Target, a bacterial DUF7718 domain-containing protein: MPNKFRRHKKRFRLPRDFILPVKQSKLIEETDKLTRHSFPLSDNERITYVYSRNKRNKITEIISVIYDLFIQGEWVTVIYYDSAHGSLHRHETISFEDRRDITTEENVKKKGTRERWLTWAIKDIQKRSSYYKKLFLKRSNTRIDKLN

Starting minibinder: MTFLERLEAGEDAADLFRQALPHAISQGDDEMTAFFLLARLKNGGHDPEINFRLVREYAERQEQ

Folding the sequences together gives this model.
């Protein structure tokens, strides 16, 4: 896959026009680099992920690890992982017709490094994408009227 | 329902904010991704006015 999805992978920074509280300034200095990566799993499936790193190149947060399907001209997220609350969580989109998400696993990982959590999340999607896809498509066939 | 329809229907802006961030990442909107992350960092998602404004801006982009 060409690197078109990575033209902004070069470390973009949070906009400077937001005034930061004093207590948060230390955190910003340690997580000043965000990196976005994307690669295909197939012609119509991809993984996209973003994480933050501190000055020592240690991952401080998994912003998101996303599994997408290309359906009817758009990329639709099937599941995503994040570490916003200090542990790795998985969220799943209800269906193609109802794009809200729900948290299906709150504490997938609680111990270990964020680097290991990132690798695990990516490998989980690579291994189980067919399962997540099947569930998403099944819900799309049966749930729209009940959710709307 | 689009993000704009959900916002106008009165859905909680914090829930929409949480869902808009991964959506912006997936769609490659690095500018909105950065704004969502900055707002979360500064206020932990607890400022409903900022959350509403950012979700609305993003939702309007999605309607183009």
């Amino acid at each position: 896959m060409p690197n078109k999805f990575r033209r902004h992978k070069k470390r973009f920074r949070l906009p400077r026009d937001f005034i930061l509280p004093v207590k948060q300034s230390k955190l910003i200095e340690e997580t000043d680099k965000l990196t976005r990566h994307s690669f295909p799993l197939s012609d119509n499936e991809r993984i996209t992920y973003v994480y933050s790193r501190n000055k020592r190149n240690k991952i401080t947060e998994i912003i998101s690890v996303i599994y997408d399907l290309f359906i009817q001209g758009e990329w639709v997220t099937v599941i995503y992982y994040d570490s916003a609350h200090g542990s790795l969580h998985r969220h799943e989109t209800i269906s193609f017709e109802d794009r809200r998400d729900i948290t299906t696993e709150e504490n997938v990982k609680k111990k270990g490094t964020r680097e290991r959590w990132l690798t695990w999340a990516i490998k989980d999607i690579q291994k189980r994408s067919s399962y997540y896809k099947k569930l998403f498509l099944k819900r799309s066939n049966t749930r729209i009227d009940k959710l709307n | 329902m689009t993000f704009l329809e959900r916002l106008e229907a009165g859905e909680d802006a914090a829930d929409l904010f949480r869902q808009a961030l991964p959506h912006a990442i997936s769609q490659g909107d690095d500018e909105m991704t950065a704004f969502f992350l900055l707002a979360r960092l500064k206020n932990g998602g607890h400022d409903p006015e900022i959350n509403f404004r950012l979700v609305r801006e993003y939702a309007e982009r999605q309607e183009q």

Nothing here has been measured: the structures and all effects on binding are a model's predictions.

## Round 1: Arg18→Leu + Asp30→Ala

The binder with Arg18→Leu + Asp30→Ala underperforms the start by a wide margin in silico. Beforehand, Arg18 on helix 2 forms a salt bridge with target Asp101, while Asp30 on helix 3 only grazes target His8, Phe12 and Arg36. Afterward, the binder cannot be placed with confidence. Losing the salt bridge is the likelier cause, though the two mutations are not separated. The starting sequence remains the working design.

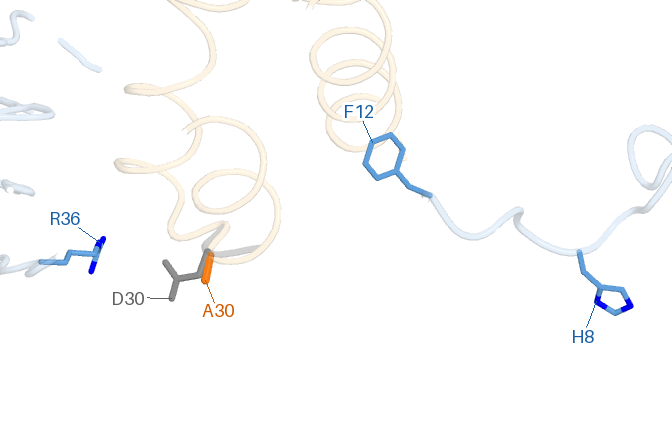
Asp30→Ala near target His8, Phe12 and Arg36, with the old side chain gray, the new one orange and target residues blue. These views use one predicted model apiece and draw its polar contacts as dashes; the text follows the consensus of the predictions, so the two can differ.

## Round 2: Leu38→Arg

Leu38→Arg, on binder helix 3, outperforms the working design in silico and is carried forward. The leucine lies against target Leu14, Pro15 and Phe18, whereas the arginine just brushes target Gln24. The binder shifts: its Pro22 takes over from Ser26 in packing against target Ile66, and its Ala34 and Phe35 leave target Phe12 and Pro15, respectively. Since the arginine contacts so little, the gain may come from how the binder settles once the leucine is gone.

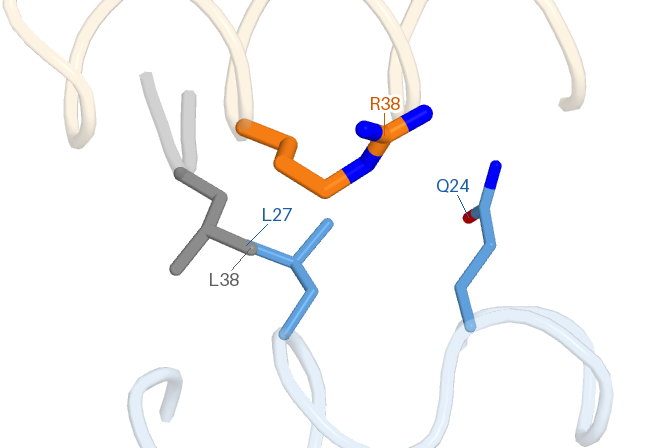
Leu38→Arg with target Gln24 and Leu27, the old binder laid onto the new pose.

## Round 3: Arg40→Ile

In silico, Arg40→Ile underperforms heavily and is dropped. Arg40, on binder helix 3, makes a salt bridge to target Glu61. Isoleucine is short, branched and uncharged; it finds no lasting partner, and the binder adopts a different pose. The charge pair probably helps hold this helix in place.

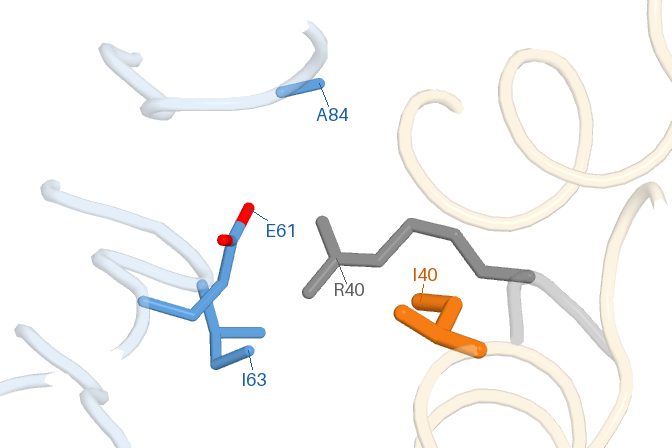
Arg40→Ile beside target Glu61, Ile63 and Ala84.

## Round 4: Gln62→Lys

Gln62→Lys, near the end of binder helix 4, underperforms in silico and is not kept. The mutation adds a positive charge and the pose shifts, but neither side chain is in sustained contact with the target. The contacts do not explain the loss.

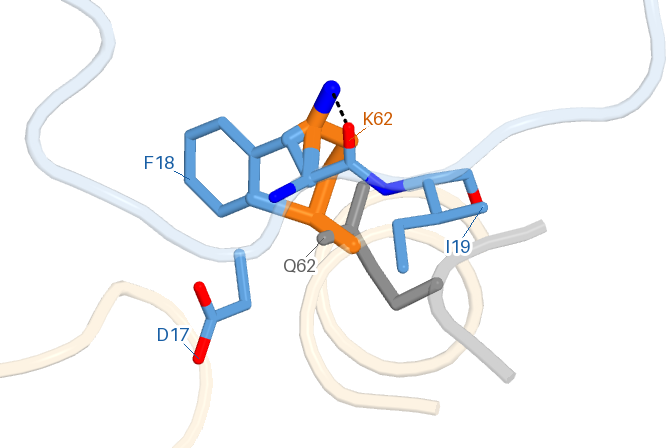
Gln62→Lys with target Asp17, Phe18 and Ile19, the old binder overlaid on the new pose.

## Round 5: Arg6→Glu + Ser26→Asp

Together, Arg6→Glu + Ser26→Asp underperform in silico, so the working design stands. On binder helix 1, Arg6 skims target Arg99 and Arg100, and glutamate loses that touch. On helix 2, Ser26 hydrogen-bonds to target Arg46 and Asp68, with a backbone bond to Arg46 as well. Aspartate, in a different pose, forms a salt bridge with Arg46 and both hydrogen-bonds to and rests against target Trp75.

These attractive new contacts bring no net benefit. A carboxylate may be a poor neighbor for target Asp68, to which serine can donate a hydrogen bond, but the mutation at position 6 could also contribute.

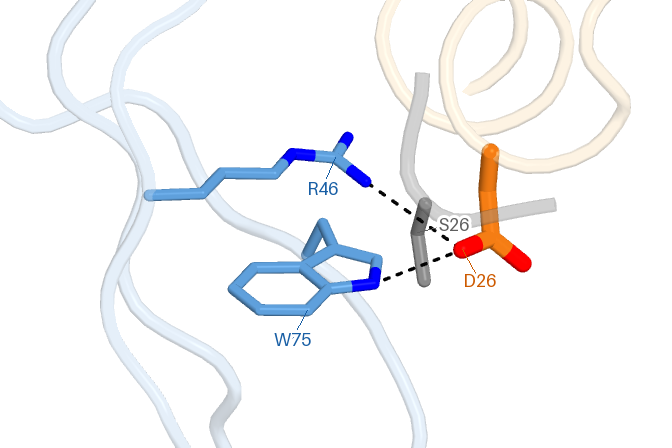
Ser26→Asp with target Arg46 and Trp75, the old binder superposed on the new pose.

## Round 6: Arg38→Glu

Arg38→Glu comes out about level with the working design in silico, and arginine stays. Its faint contact with target Gln24 disappears, the glutamate engages nothing steadily, and neighboring binder Leu37 picks up target Ile28. Tolerance of a charge reversal suggests that round 2 owes more to replacing leucine with a polar residue than to positive charge.

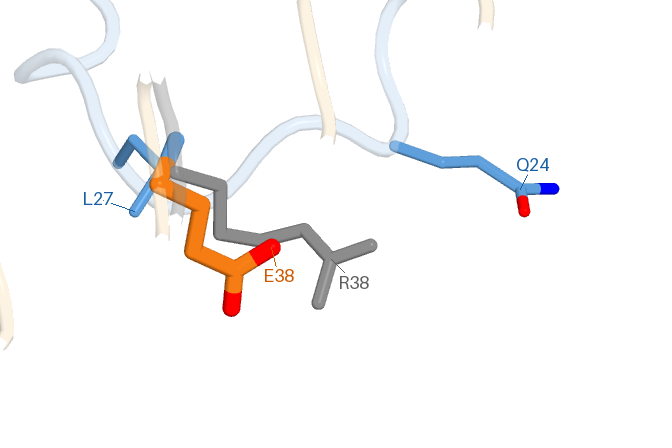
Arg38→Glu near target Gln24 and Leu27.

## Round 7: Arg18→Val

With Arg18→Val, the binder greatly underperforms in silico. In the working design, this helix 2 arginine hydrogen-bonds to target Tyr80 and pairs with target Asp101. Valine has neither the length nor the polar tip for this and scarcely reaches Tyr80. The pose shifts, bringing binder Arg38 against target Ile28 without making up the deficit. This single mutation supports the suspicion from round 1, and Arg18 is retained.

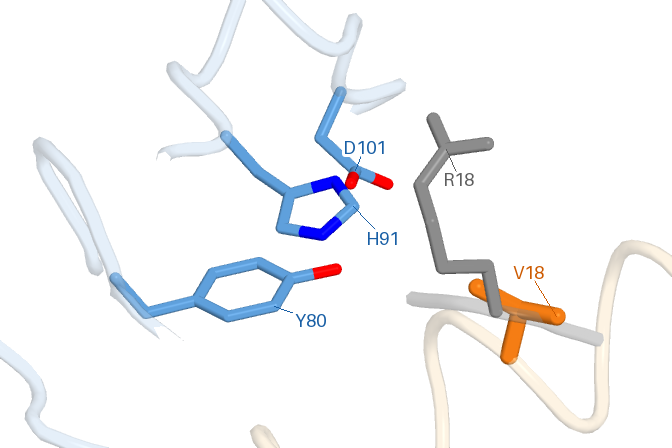
Arg18→Val among target Tyr80, His91 and Asp101.

## Round 8: Glu8→Thr + Arg40→Leu

The combination Glu8→Thr + Arg40→Leu underperforms severely in silico and is discarded. Binder Glu8, on helix 1, has no persistent target partner to lose, whereas Arg40 gives up its bridge to target Glu61. No reliable pose emerges. Given round 3, the missing arginine is the probable cause, although an effect of the threonine cannot be excluded.

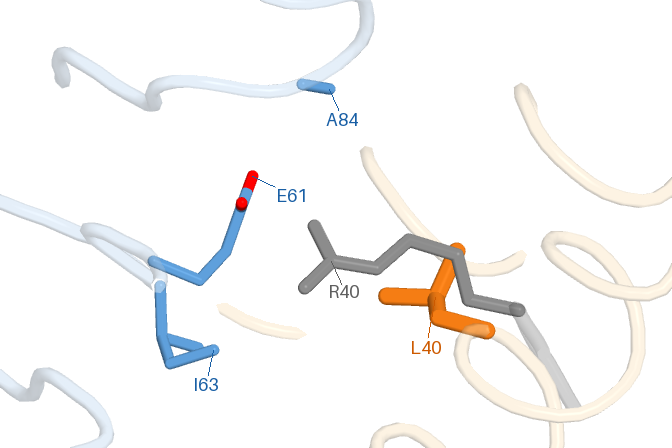
Arg40→Leu with target Glu61, Ile63 and Ala84.

## Round 9: Glu8→Tyr + Gln64→Ile

Glu8→Tyr + Gln64→Ile roughly matches the working design in silico, and neither mutation is adopted. Binder position 8 on helix 1 and position 64 at the C-terminus make no stable target contact before or after, although the pose shifts. Added hydrophobic surface presumably offers little where it has nothing to settle against.

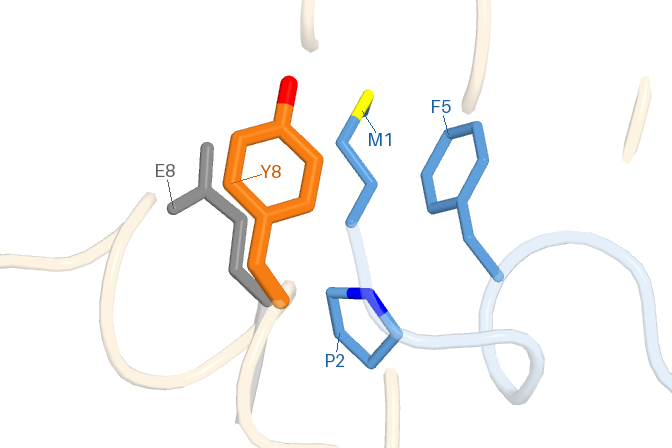
Glu8→Tyr with target Met1, Pro2 and Phe5, the old binder laid onto the new pose.

## Round 10: Gln62→Asn

Gln62→Asn performs on a par with the working design in silico and is left out. The shorter amide on binder helix 4 is as unengaged as glutamine, though the pose moves. Set beside round 4, this hints that a neutral residue is better tolerated here than lysine, for reasons no contact reveals.

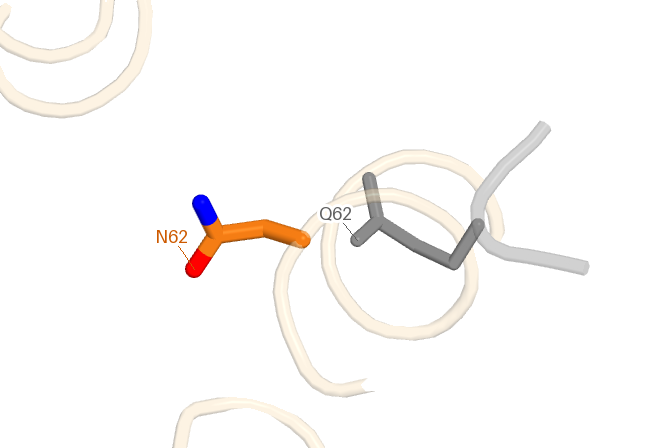
Gln62→Asn, the old binder overlaid on the new pose, with no target residue near enough to draw.

## Round 11: Arg18→Leu + Ile25→Val

The variant carrying Arg18→Leu + Ile25→Val underperforms sharply in silico and is set aside. Both mutations lie on binder helix 2. Leucine cannot reproduce the arginine's polar links to target Tyr80 and Asp101, and valine trims a side chain that nestles against target Val50 and Ile66. The model gives no dependable placement. Loss of Arg18 could be enough, as round 7 suggests, so the effect of Val25 itself is unknown.

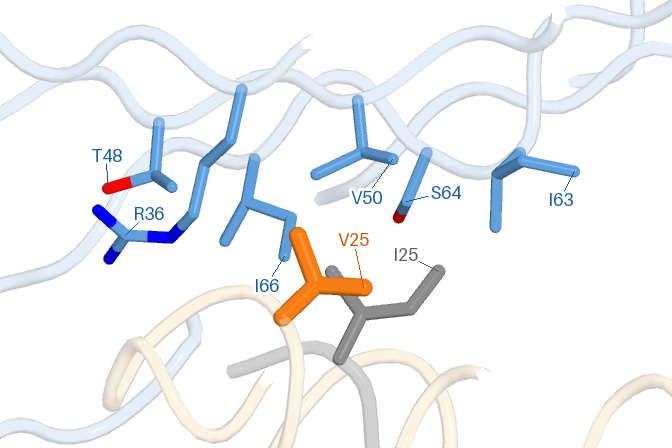
Ile25→Val amid target Arg36, Thr48, Val50, Ile63, Ser64 and Ile66.

## Round 12: Pro22→Val

Pro22→Val outperforms in silico and joins Arg38 in the working design. Like proline, valine on binder helix 2 sits against Ile66 and Tyr80 in the target's strands. As the pose shifts, binder Arg6, Arg18 and Leu54 gain packing with target Arg100, Tyr80 and Phe18, respectively. Binder Leu21 leaves target Ile63, and binder Ser26 gives up a hydrogen bond to target Arg46.

Valine keeps the site nonpolar while restoring the backbone NH that proline lacks. That may let the helix seat itself more comfortably on the target.

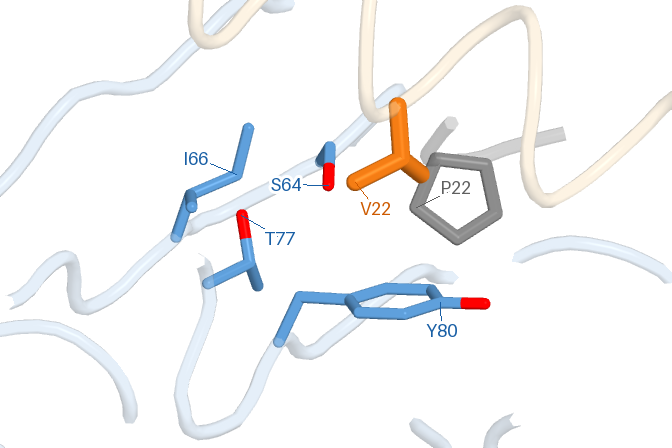
Pro22→Val with target Ser64, Ile66, Thr77 and Tyr80.

## Round 13: Arg18→Glu + Asp30→Lys

The charge reversals Arg18→Glu + Asp30→Lys underperform the new working design in silico and are not kept. Binder Arg18 lies against target Tyr80 and His91, hydrogen-bonds to the tyrosine and pairs with target Asp101. Glutamate preserves none of this, plausibly because Asp101 repels it. Lys30 loses the aspartate's glancing contact with target Arg36, and the shifted binder brings Leu54 onto target Leu14. The loss is milder than with Val18, but the background and accompanying mutation differ, so the replacements cannot be ranked directly.

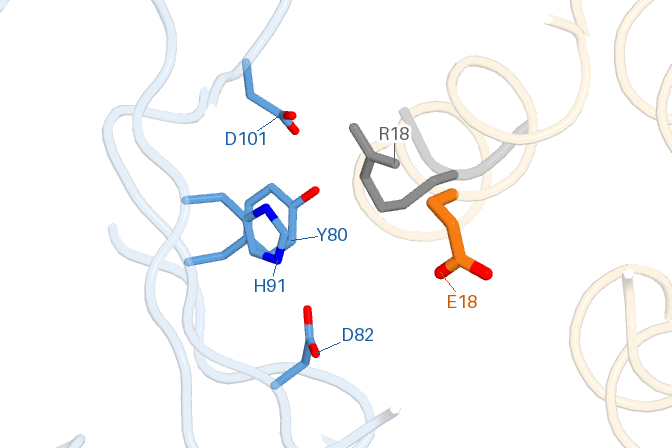
Arg18→Glu near target Tyr80, Asp82, His91 and Asp101.

## Round 14: Gln19→Tyr

On binder helix 2, Gln19→Tyr underperforms in silico, and glutamine stays. Glutamine rests against target Asp101; tyrosine keeps that contact and also reaches target Tyr80 and Arg99. However, the pose shifts and binder Leu54 parts from target Phe18. The bulky ring may gain local packing at the expense of the fit elsewhere.

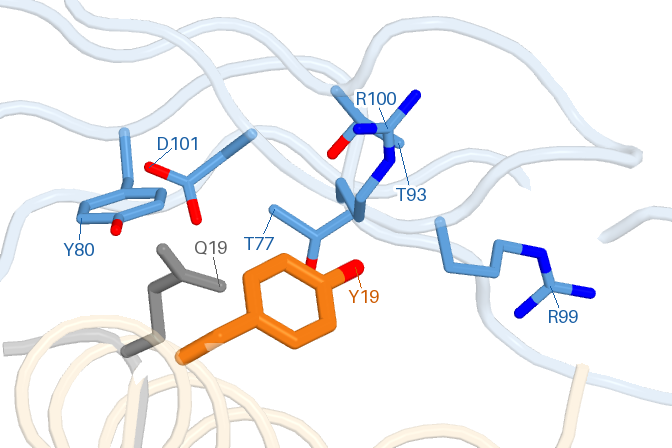
Gln19→Tyr with target Thr77, Tyr80, Thr93, Arg99, Arg100 and Asp101.

## Round 15: Arg40→Tyr

Arg40→Tyr underperforms by a large margin in silico and is rejected. The salt bridge from binder helix 3 to target Glu61 is no longer possible, and the binder's placement becomes uncertain. Even a large side chain with a hydrogen-bonding hydroxyl apparently cannot stand in for arginine's flexible reach and positive charge.

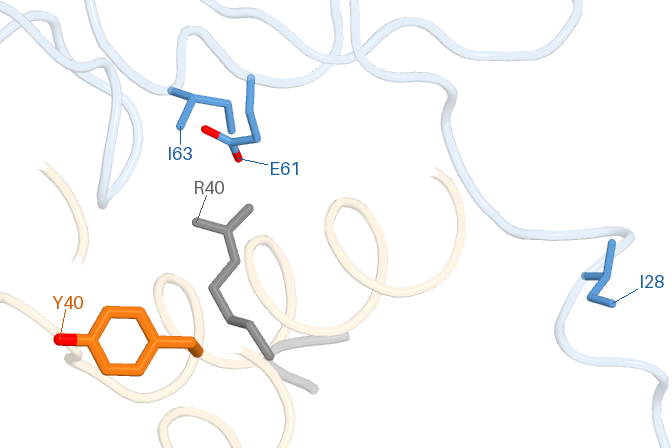
Arg40→Tyr beside target Ile28, Glu61 and Ile63.

## Round 16: Gln19→Glu + Arg40→Phe

In silico, Gln19→Glu + Arg40→Phe drastically underperforms the working design, which is unchanged. Phenylalanine removes the binder's counter-charge to target Glu61, while glutamate puts an acid where Gln19 meets target Asp101. No trustworthy pose results. Both mutations could hurt, but the outcome resembles every other Arg40 replacement and says little about Glu19 alone.

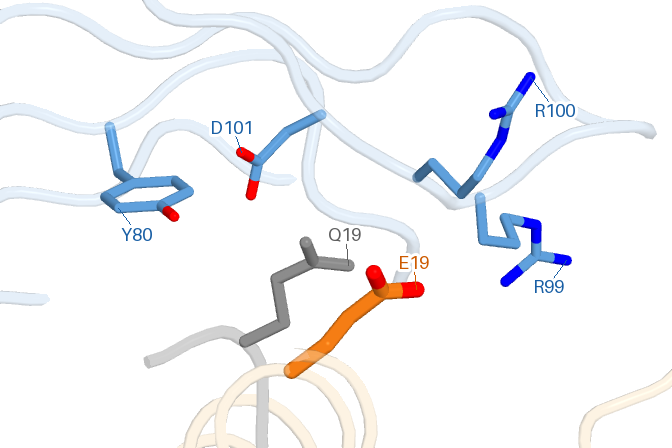
Gln19→Glu with target Tyr80, Arg99, Arg100 and Asp101, the variant laid onto the earlier design's pose.

## Round 17: Pro48→Asp + Phe52→Arg

Pro48→Asp + Phe52→Arg outperforms the working design in silico, and both mutations are kept. These positions on binder helix 4 have no steady hold on the target before or after, so direct contacts do not account for the gain. The pose shifts, and the charged residues may alter how the helix forms or sits, but neither can be credited alone.

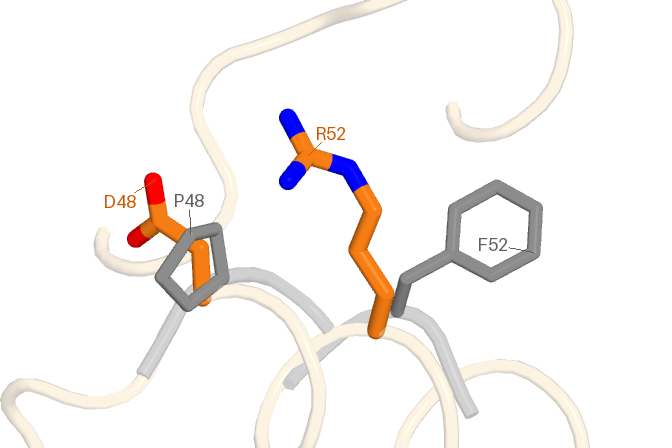
Pro48→Asp + Phe52→Arg, with no target residue close enough to draw.

## What the predictions favor

The best design carries Pro22→Val + Leu38→Arg + Pro48→Asp + Phe52→Arg. It far outperforms the start in silico, and its interface is predicted with confidence.

Final sequence: MTFLERLEAGEDAADLFRQALVHAISQGDDEMTAFFLRARLKNGGHDDEINRRLVREYAERQEQ

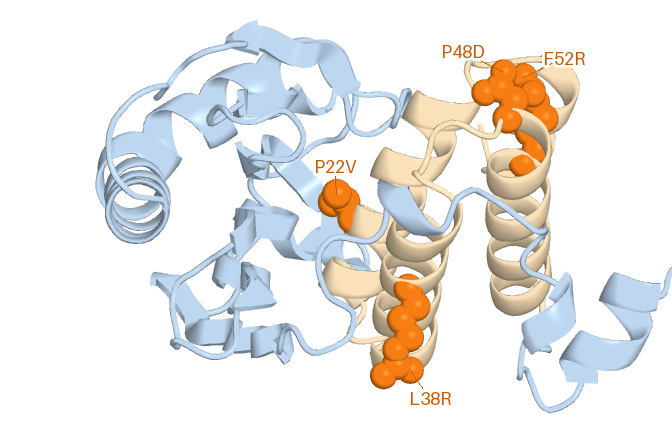
The whole final complex, target pale blue and binder pale orange, with side chains that differ from the start as orange spheres.

Above all, the predictions favor arginine at binder positions 18 and 40. Arg18 pairs with target Asp101, hydrogen-bonds to Tyr80 and lies against that ring and His91, while Arg40 pairs with target Glu61. Every variant lacking either underperforms in silico, including single mutants at each site.

Between these anchors, the modelled interface uses aliphatic side chains against the target's strands: binder Val22 on Ile66 and Tyr80, binder Ile25 on Val50 and Ile66, and binder Leu37 on Leu34 and Ile63. Of these, only position 22 is tested alone, and valine is preferred to proline. Neutral polar residues sit alongside, with binder Gln19 against target Asp101, Ser26 hydrogen-bonding to target Asp68, and Gln27 to the backbone of target Trp75. Backbone hydrogen bonds also tie binder Ile25 and Ser26 to target Arg36 and Arg46.

Elsewhere, binder Met32, Phe35, Leu54 and Glu57 cover the target's hydrophobic patch of Phe12, Leu14 and Phe18, and binder Arg6 and Glu11 meet target Arg100, though none is tested in isolation. Position 38 favors a long polar residue of either charge over leucine, and Asp48 with Arg52 is favored as a pair away from the interface.

The predictions argue against hydrophobic or aromatic replacements for Arg40, aliphatic ones for Arg18, tyrosine at 19 and lysine at 62. Acids at binder positions 18, 19 and 26, close to the target's own aspartates, are also suspect, though each appears only in a double mutant. Extra local contacts do not guarantee better predicted binding when the rest of the binder moves.